Antibody recognition of mouse Ephrin-A5

The antibody Fv covers a surface of mouse Ephrin-A5 formed mostly by loops of its receptor-binding domain. Exposed phenylalanines and leucines lie there alongside two arginines, a lysine and a glutamate.

Target sequence: ADRYAVYWNSSNPRFQRGDYHIDVCINDYLDVFCPHYEDSVPEDKTERYVLYMVNFDGYSACDHTSKGFKRWECNRPHSPNGPLKFSEKFQLFTPFSLGFEFRPGREYFYISSAIPDNGRRSCLKLKVFVRPTN

Starting Fv: VH: EVQLVQSGAEVKKPGESLKISCKGSGYTSDLLYYGWVRQMPGKGLEWMGDILPVIESPYYSEKFKVQVTISADKSISTAYLQWSSLKASDTAMYYCARDSEKRANILEYWGQGTLVTVSS VL: DIVMTQTPLSLSVTPGQPASISCRSSQSLVLSDGKTMLHWYLQKPGQSPQLLIYEVSNRLEGVPDRFSGSGSGTDFTLKISRVEAEDVGVYYCMQTFQSPLTFGQGTKVEIK

Predicted starting complex, target first:
């Protein structure tokens, strides 16, 4: 199984192009790394986000409010153990109903909203295509 | 026990709109898909598409993409299939189906079907 | 779209005799994790389809052991070792290897 690292911050050039995507296989992982800063950086100068899974319309409009499903919070910019890390496994089956089931040959979409809300100025979005095979 | 209960049979005229429903129960997860399958009279099964209700993310087979709308209301565990303007060729049995909580990506549970008759 | 082709389309069987149904896919149904996403359904007259066999060869709970599935890659077979009256209906193979999901045309099994 492969792991795909995504550094979720506005300075990441992949997000600046607006077409950030990854192609994964079943049972691969997405590892999201939250923004992280030295303690000397005041918290009000840090990027903090809530991350959502959304449908295509939510992805296009960068709008989680009607149909987004909250996945993760990037709210510890000074965590003593480095950036918060959240993982998604692109699995067919969720034992004990503990997550999303991913269908091969489909796209899935993630967006973020800033903490505090700044409109859509810091809309970061990611498209994931789940391949049946390598 | 997982159950899918569909709305009752419909008799309609061409040009009319229609929305049929599929209510699920007995699941422990809101993160599973509802699928729709058409069976025209005397014909085989055709997968139309599905929806992930929690984010209302429909996916359509290309044949059906502009023909129908798939939607859901997760608060009442219900998926919908709708037409804005029915045609005689829409006459068919329509099944909803849902994945197993025990077996990945398989249409294990099926509704009883909704017969839609569109008289020309 | 993956095309699923079943043969024969109709099968008339003497009670107690074996039956065999073939399904061929237009491409491999083997996922990157090695699972083969080919399934078999039975639709008895007047009923909804019911899952019989998943992932080529695994019988669903309650399915009699006279039903067996086999195959690999693109060629699959459902066998009924000893056909009974309750086995009458239309059998479908179906793939969930990728979207859109697709069914074979169906094989009608009758008792003669």
């Amino acid at each position: 199984a492969d792991r795909y690292a995504v550094y979720w911050n506005s300075s990441n050039p992949r997000f600046q192009r607006g077409d950030y995507h990854i192609d994964v296989c079943i049972n691969d992982y997405l590892d999201v790394f939250c923004p992280h800063y030295e303690d000397s950086v005041p918290e009000d100068k840090t990027e903090r986000y809530v991350l959502y899974m959304v449908n295509f319309d939510g992805y296009s409009a960068c709008d989680h409010t009607s149909k987004g499903f909250k996945r993760w919070e990037c709210n510890r910019p000074h965590s003593p153990n480095g950036p918060l890390k959240f993982s998604e496994k692109f699995q067919l089956f969720t034992p004990f109903s503990l997550g999303f089931e991913f269908r091969p040959g489909r796209e899935y979409f993630y967006i973020s909203s800033a903490i505090p809300d700044n409109g859509r100025r810091s809309c970061l979005k990611l498209k994931v295509f789940v391949r049946p095979t390598n | 026990e997982v159950q899918l209960v569909q709305s009752g049979a419909e008799v309609k005229k061409p040009g009319e709109s229609l929305k049929i429903s599929c209510k699920g129960s007995g699941y422990t997860s809101d993160l599973l898909y509802y699928g729709w399958v058409r069976q025209m009279p005397g014909k085989g099964l055709e997968w139309m598409g599905d929806i992930l209700p929690v984010i209302e993310s429909p996916y359509y087979s290309e044949k059906f993409k502009v023909q129908v709308t798939i939607s859901a209301d997760k608060s009442i565990s219900t998926a919908y299939l709708q037409w804005s303007s029915l045609k005689a060729s829409d006459t068919a049995m329509y099944y909803c189906a849902r994945d197993s909580e025990k077996r990945a990506n398989i249409l294990e549970y099926w509704g009883q079907g909704t017969l839609v008759t569109v008289s020309s | 779209d993956i095309v699923m082709t079943q043969t024969p389309l109709s099968l008339s069987v003497t009670p107690g005799q074996p039956a065999s149904i073939s399904c061929r896919s237009s491409q491999s149904l083997v996922l990157s994790d090695g699972k083969t996403m080919l399934h078999w359904y039975l639709q008895k007259p007047g009923q909804s389809p019911q899952l019989l066999i998943y992932e080529v060869s695994n019988r669903l709970e309650g399915v009699p052991d006279r039903f067996s599935g086999s195959g690999s890659g693109t060629d699959f077979t459902l066998k009924i070792s000893r056909v009974e009256a309750e086995d009458v209906g239309v059998y479908y193979c179906m793939q969930t290897f990728q979207s859109p999901l697709t069914f074979g045309q169906g094989t009608k099994v009758e008792i003669k």

All structures and outcomes here are computed, not measured. The prefixes H: and L: mark the antibody's heavy and light chains, target residues have no prefix, and numbering is sequential along each chain. Each trial modifies the baseline, the best design so far.

Trial 1 makes H:E56→D in CDR-H2, where the glutamate forms a salt bridge with K67 and its backbone hydrogen-bonds to N55. The predicted effect on binding is an improvement, and the variant becomes the baseline. Aspartate keeps the same contacts, so they do not explain the gain, though a shorter side chain may cost less to immobilize.

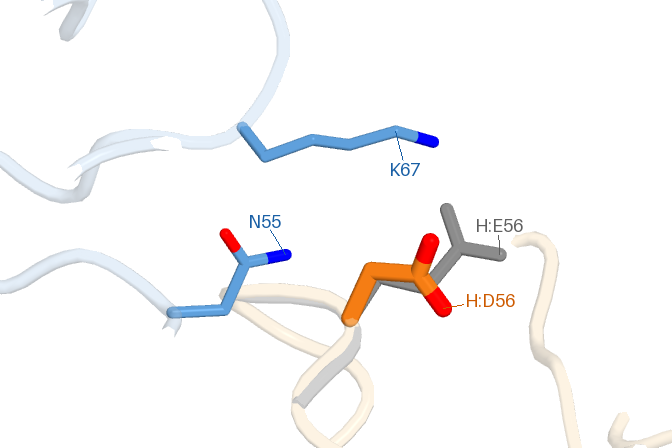
H:E56→D is shown with the old side chain gray, the new one orange, and target residues N55 and K67 blue. Each close-up shows one of several predicted models, with close polar atoms joined by dashes; some don't hold up in repeat predictions, and the text doesn't count them.

Trial 2 makes H:N105→L in CDR-H3, where the asparagine lies against L92 and R103 and hydrogen-bonds to the latter. In a word, the prediction is neutral, and the baseline stands. Leucine keeps the packing without the hydrogen bond, suggesting that the bond adds little.

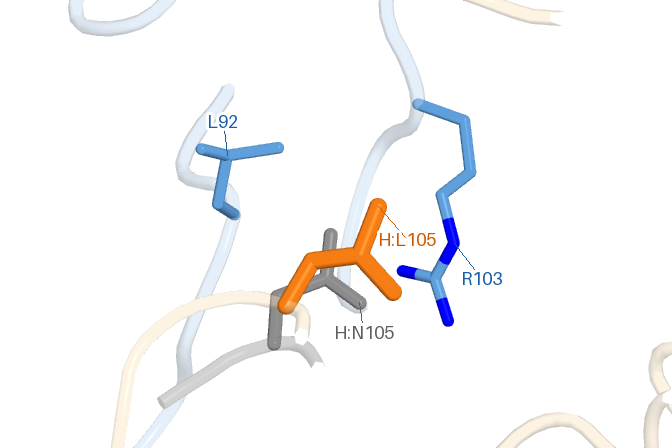
H:N105→L is shown with L92 and R103.

Trial 3 makes H:E101→V in CDR-H3, where the glutamate meets F96 through a hydrogen bond between backbones. The variant is predicted to bind better and becomes the baseline. Valine keeps that bond and rests against F96, as H:Y27 now does too. A nonpolar side chain probably suits this aromatic neighbour better than a carboxylate.

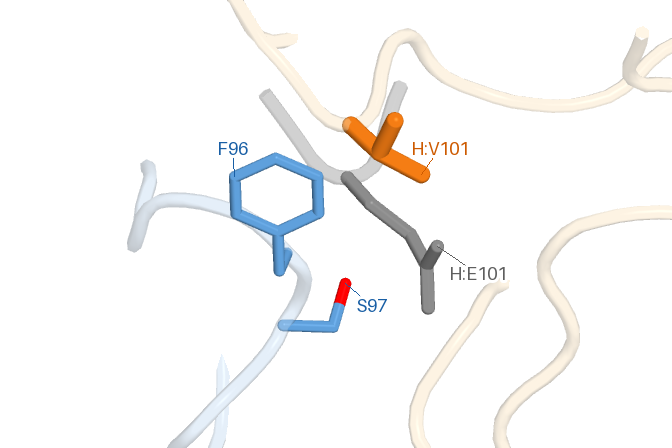
H:E101→V is shown with F96 and S97.

Trial 4 makes H:D50→Y in CDR-H2, replacing an aspartate that pairs with both R103 and R106. The computed effect on binding is a large reduction, and the baseline stays. The variant cannot be placed reliably on the target, so its contacts are unknown. Lost charge pairing and added bulk are both plausible causes.

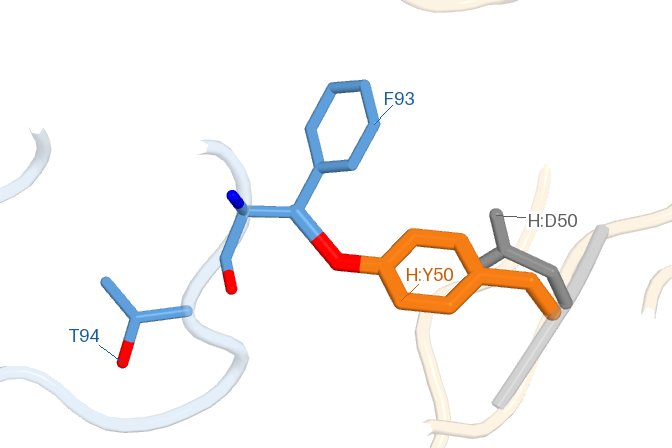
H:D50→Y is shown with F93 and T94, the old binder superimposed on the new pose.

Trial 5 combines H:L31→M + H:V54→L + H:V101→P + H:A104→P. H:L31 touches G99 and F100, H:V54 touches F69 and F100, H:V101 holds F96, and H:A104 grazes F93. In short, the prediction is far worse, and the set is dropped. H:M31 shifts toward L98, H:L54 keeps its partners, and both prolines meet F93. H:P101 has no amide hydrogen to donate and loses the backbone bond to F96, a possible cause that is not isolated here.

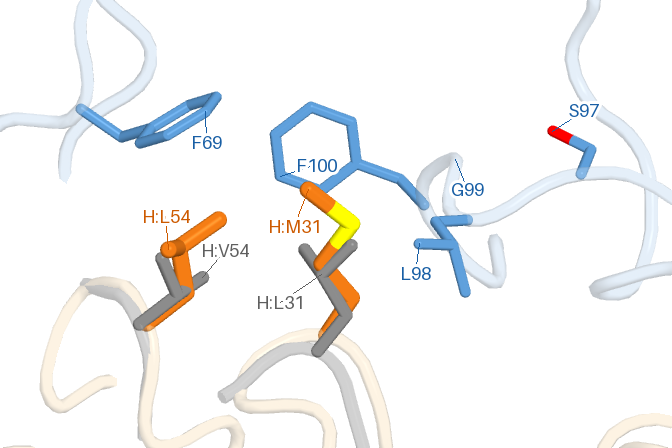
H:L31→M + H:V54→L are shown with F69, L98, G99 and F100.

Trial 6 combines H:L32→K + H:R103→Y + H:A104→G + L:S99→N. H:L32 touches S97, both CDR-H3 residues skim F93, and L:S99 hydrogen-bonds to P104 and R106. The variant is expected to bind about as well, leaving the baseline unchanged. H:K32 gains a salt bridge with target E101 and L:N99 bonds to the same partners as serine, while H:Y27 leaves F96. Gains and losses may cancel.

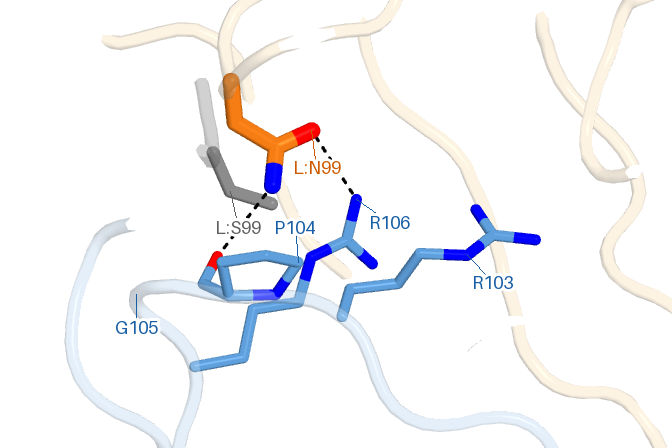
L:S99→N is shown with P104 and R106.

Trial 7 combines H:L31→R + H:L32→K + L:Q98→T + L:S99→Q. The CDR-H1 leucines cover S97, G99 and F100. In CDR-L3, L:Q98 brushes P104, G105 and P132, and L:S99 bonds to P104 and R106. The predicted effect is a slight improvement, and all four replacements enter the baseline.

H:R31 lies along F69, L98 and F100 and hydrogen-bonds to the L98 backbone, while H:K32 pairs with E101. L:T98 meets P132, and L:Q99 rests on both target arginines while keeping the backbone bond to P104. Long side chains with polar tips may suit this mixed surface, but no single replacement can be credited.

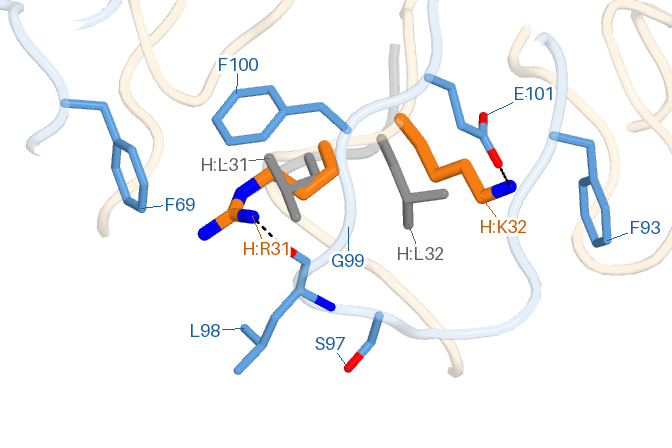
H:L31→R + H:L32→K are shown with F69, L98, F100 and E101.

Trial 8 makes H:I55→V in CDR-H2, where isoleucine contacts target M53, V54 and F69 and its backbone bonds to N55. In a word, the computed result is neutral, so isoleucine stays. Valine loses only F69, a contact that appears dispensable at this position.

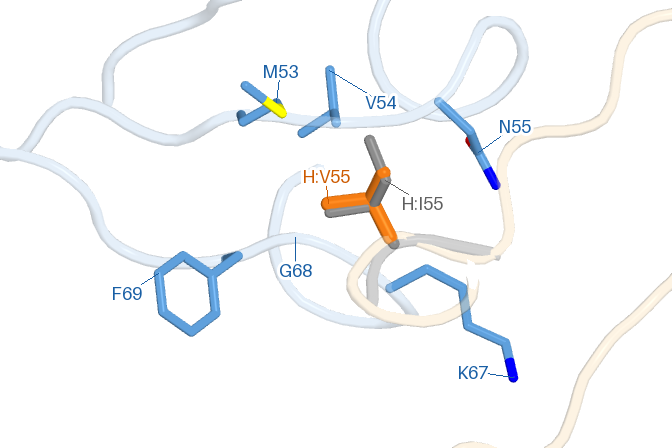
H:I55→V is shown with target M53, V54, N55 and F69.

Trial 9 combines H:V54→M + H:D56→W + H:S57→H + H:R103→T. H:V54 touches F69 and F100, H:D56 pairs with K67, H:S57 touches N55 and bonds to R106, and H:R103 grazes F93. The variant is predicted to bind worse and is set aside. H:M54 and H:T103 keep the old partners, H:W56 lies on K67 without a salt bridge, and H:H57 trades R106 for Y108. The lost polar contacts may be responsible, as may the added bulk.

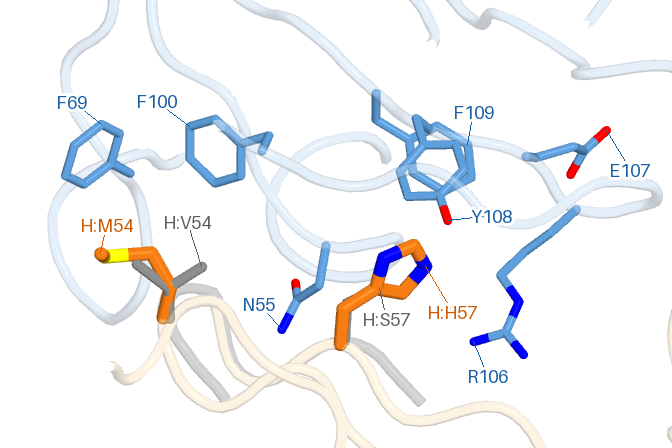
H:S57→H + H:V54→M are shown with N55, F69, F100, R106 and Y108.

Trial 10 makes H:R31→K, replacing the arginine that spans F69, L98 and F100. The modelled effect on binding is neutral, and arginine remains. Lysine covers F69, G99 and F100 but loses the bond to L98. New hydrogen bonds from H:Y27 to the target backbone may compensate.

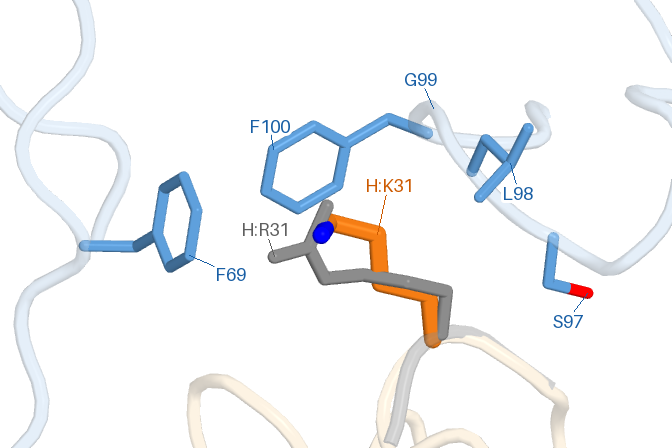
H:R31→K is shown with F69, L98, G99 and F100.

Trial 11 makes H:K32→H, replacing the lysine paired with target E101. The prediction, in a word, is neutral, and lysine is kept. Histidine finds no lasting contact, while H:Y27 and H:S29 gain contacts with S97. The salt bridge therefore seems either modest in value or replaceable.

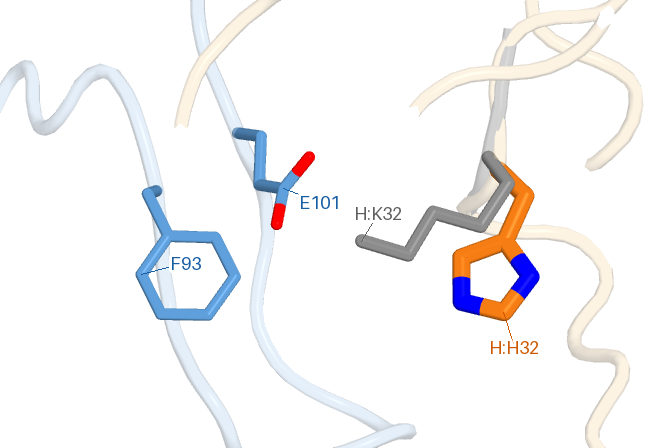
H:K32→H is shown with F93 and E101.

Trial 12 makes H:N105→E, at the asparagine that touches L92 and bonds to R103. The variant is expected to bind about as well, and the baseline holds. Glutamate lies against both residues but forms no salt bridge, which may be why its charge brings no benefit.

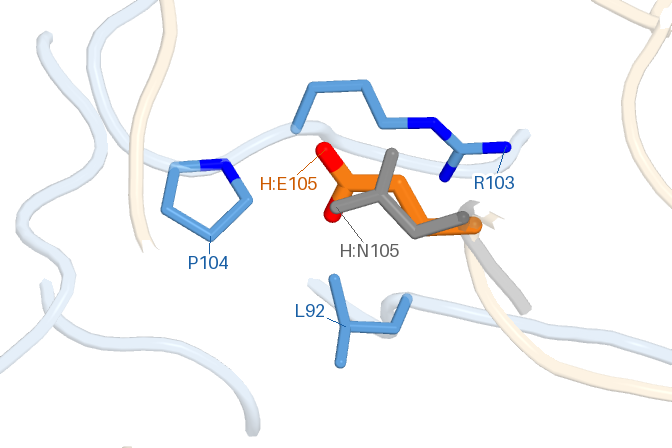
H:N105→E is shown with L92, R103 and P104.

Trial 13 makes H:A104→G, removing a methyl group from a residue that now sits against L92 and F93. The predicted effect is neutral, and alanine stays. Glycine only brushes F93, so the lost packing probably contributes little.

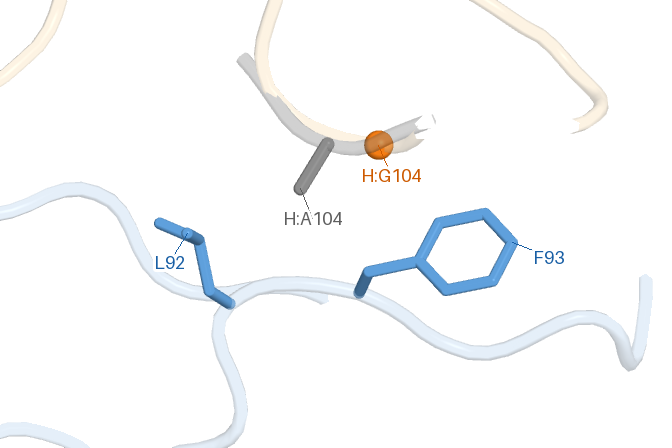
H:A104→G is shown with L92 and F93.

Trial 14 combines H:R31→H + H:K102→L + H:A104→Y + L:D33→F. H:R31 spans F69, L98 and F100, H:A104 meets L92 and F93, and H:K102 and L:D33 skim F93 and N27, respectively. In a word, the computed outcome is neutral, and none is retained. The heavy-chain replacements keep the same partners, and L:F33 reaches I26. Extra nonpolar surface seems to offer no net advantage in this combination.

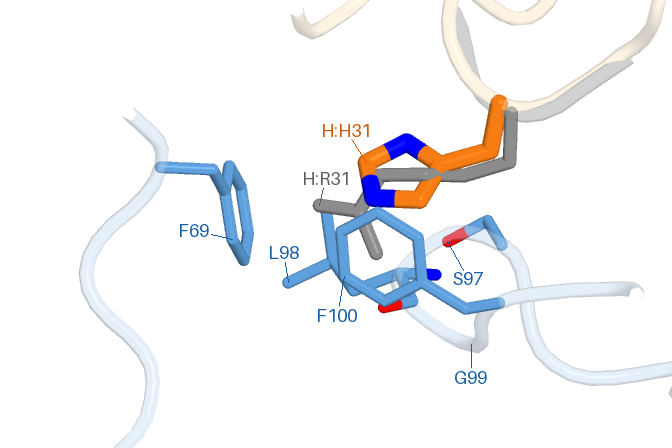
H:R31→H is shown with F69, L98 and F100.

Trial 15 combines H:A104→G + H:N105→V + L:V56→A + L:Q99→D. The CDR-H3 pair covers L92, F93 and R103, L:V56 has no stable target contact, and L:Q99 engages R103, P104 and R106. The variant is predicted to bind worse, and the baseline stands. L:D99 gains a salt bridge with R106 but gives up the packing and the P104 bond, while H:V105 disengages. Either loss could matter, whereas the glycine alone is tolerated in trial 13.

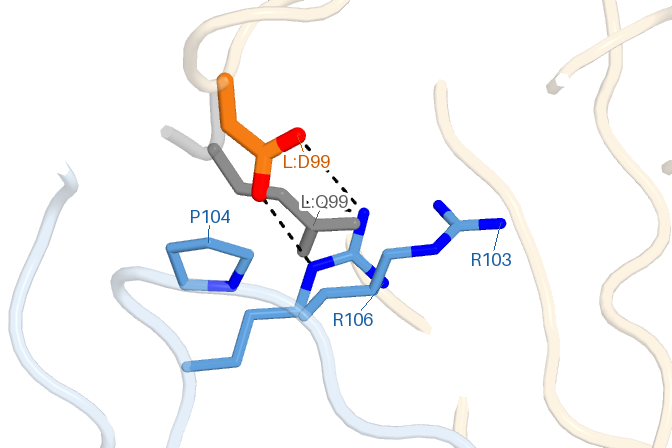
L:Q99→D is shown with R103, P104 and R106.

Trial 16 combines H:V54→L + H:R103→Y + H:A104→G + L:Q99→D. H:V54 touches F69 and F100, H:R103 grazes F93, H:A104 meets L92 and F93, and L:Q99 holds P104 and the target arginines. The predicted effect on binding is a reduction, and the set is dropped. H:L54 keeps its partners, L:D99 again exchanges its contacts for a salt bridge, and H:Y33 loses E101. The aspartate and the larger residue at H:54 both recur in poorer variants, making them likely but unproven causes.

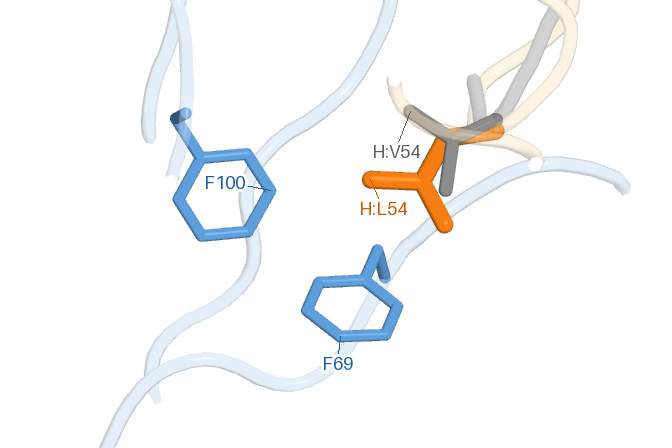
H:V54→L is shown with F69 and F100.

The best design overall is the baseline from trial 7, carrying H:L31→R + H:L32→K + H:E56→D + H:E101→V + L:Q98→T + L:S99→Q. Its interface is modelled with confidence, and it is predicted to bind far better than the starting Fv.

Final Fv: VH: EVQLVQSGAEVKKPGESLKISCKGSGYTSDRKYYGWVRQMPGKGLEWMGDILPVIDSPYYSEKFKVQVTISADKSISTAYLQWSSLKASDTAMYYCARDSVKRANILEYWGQGTLVTVSS VL: DIVMTQTPLSLSVTPGQPASISCRSSQSLVLSDGKTMLHWYLQKPGQSPQLLIYEVSNRLEGVPDRFSGSGSGTDFTLKISRVEAEDVGVYYCMQTFTQPLTFGQGTKVEIK

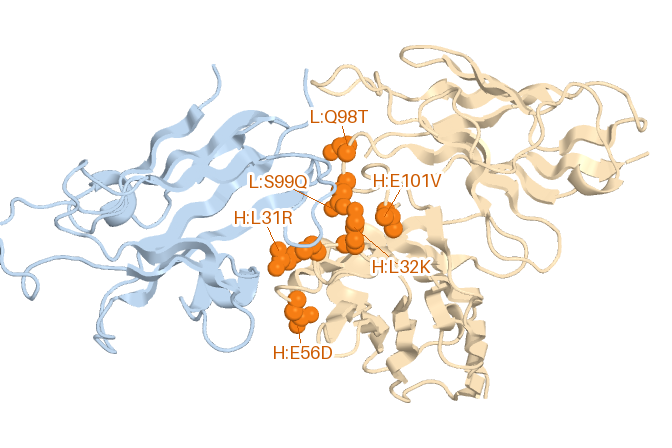
The final complex shows the target in pale blue and the binder in pale orange, with side chains that differ from the start as orange spheres.

Against this surface, the predictions favor short acidic side chains at H:50, facing the target arginines, and at H:56, facing K67. They favor valine over glutamate at H:101, although its F96 contact is not evident in the final model. The patch around F69 and F100 suits compact nonpolar residues at H:54 and H:55, with arginine, lysine or possibly histidine at H:31. An uncharged polar residue at L:99 preserves hydrogen bonding to P104. H:Y33 bonds to E101 and Y108 but is never varied, while H:32, H:104 and H:105 tolerate the single replacements tried.

The clearest thing to avoid is a bulky, uncharged residue such as tyrosine at H:50. With less certainty, because the replacements come in groups, the predictions also disfavor prolines in CDR-H3, larger side chains at H:54, H:56 and H:57, and aspartate at L:99, despite the salt bridge it forms.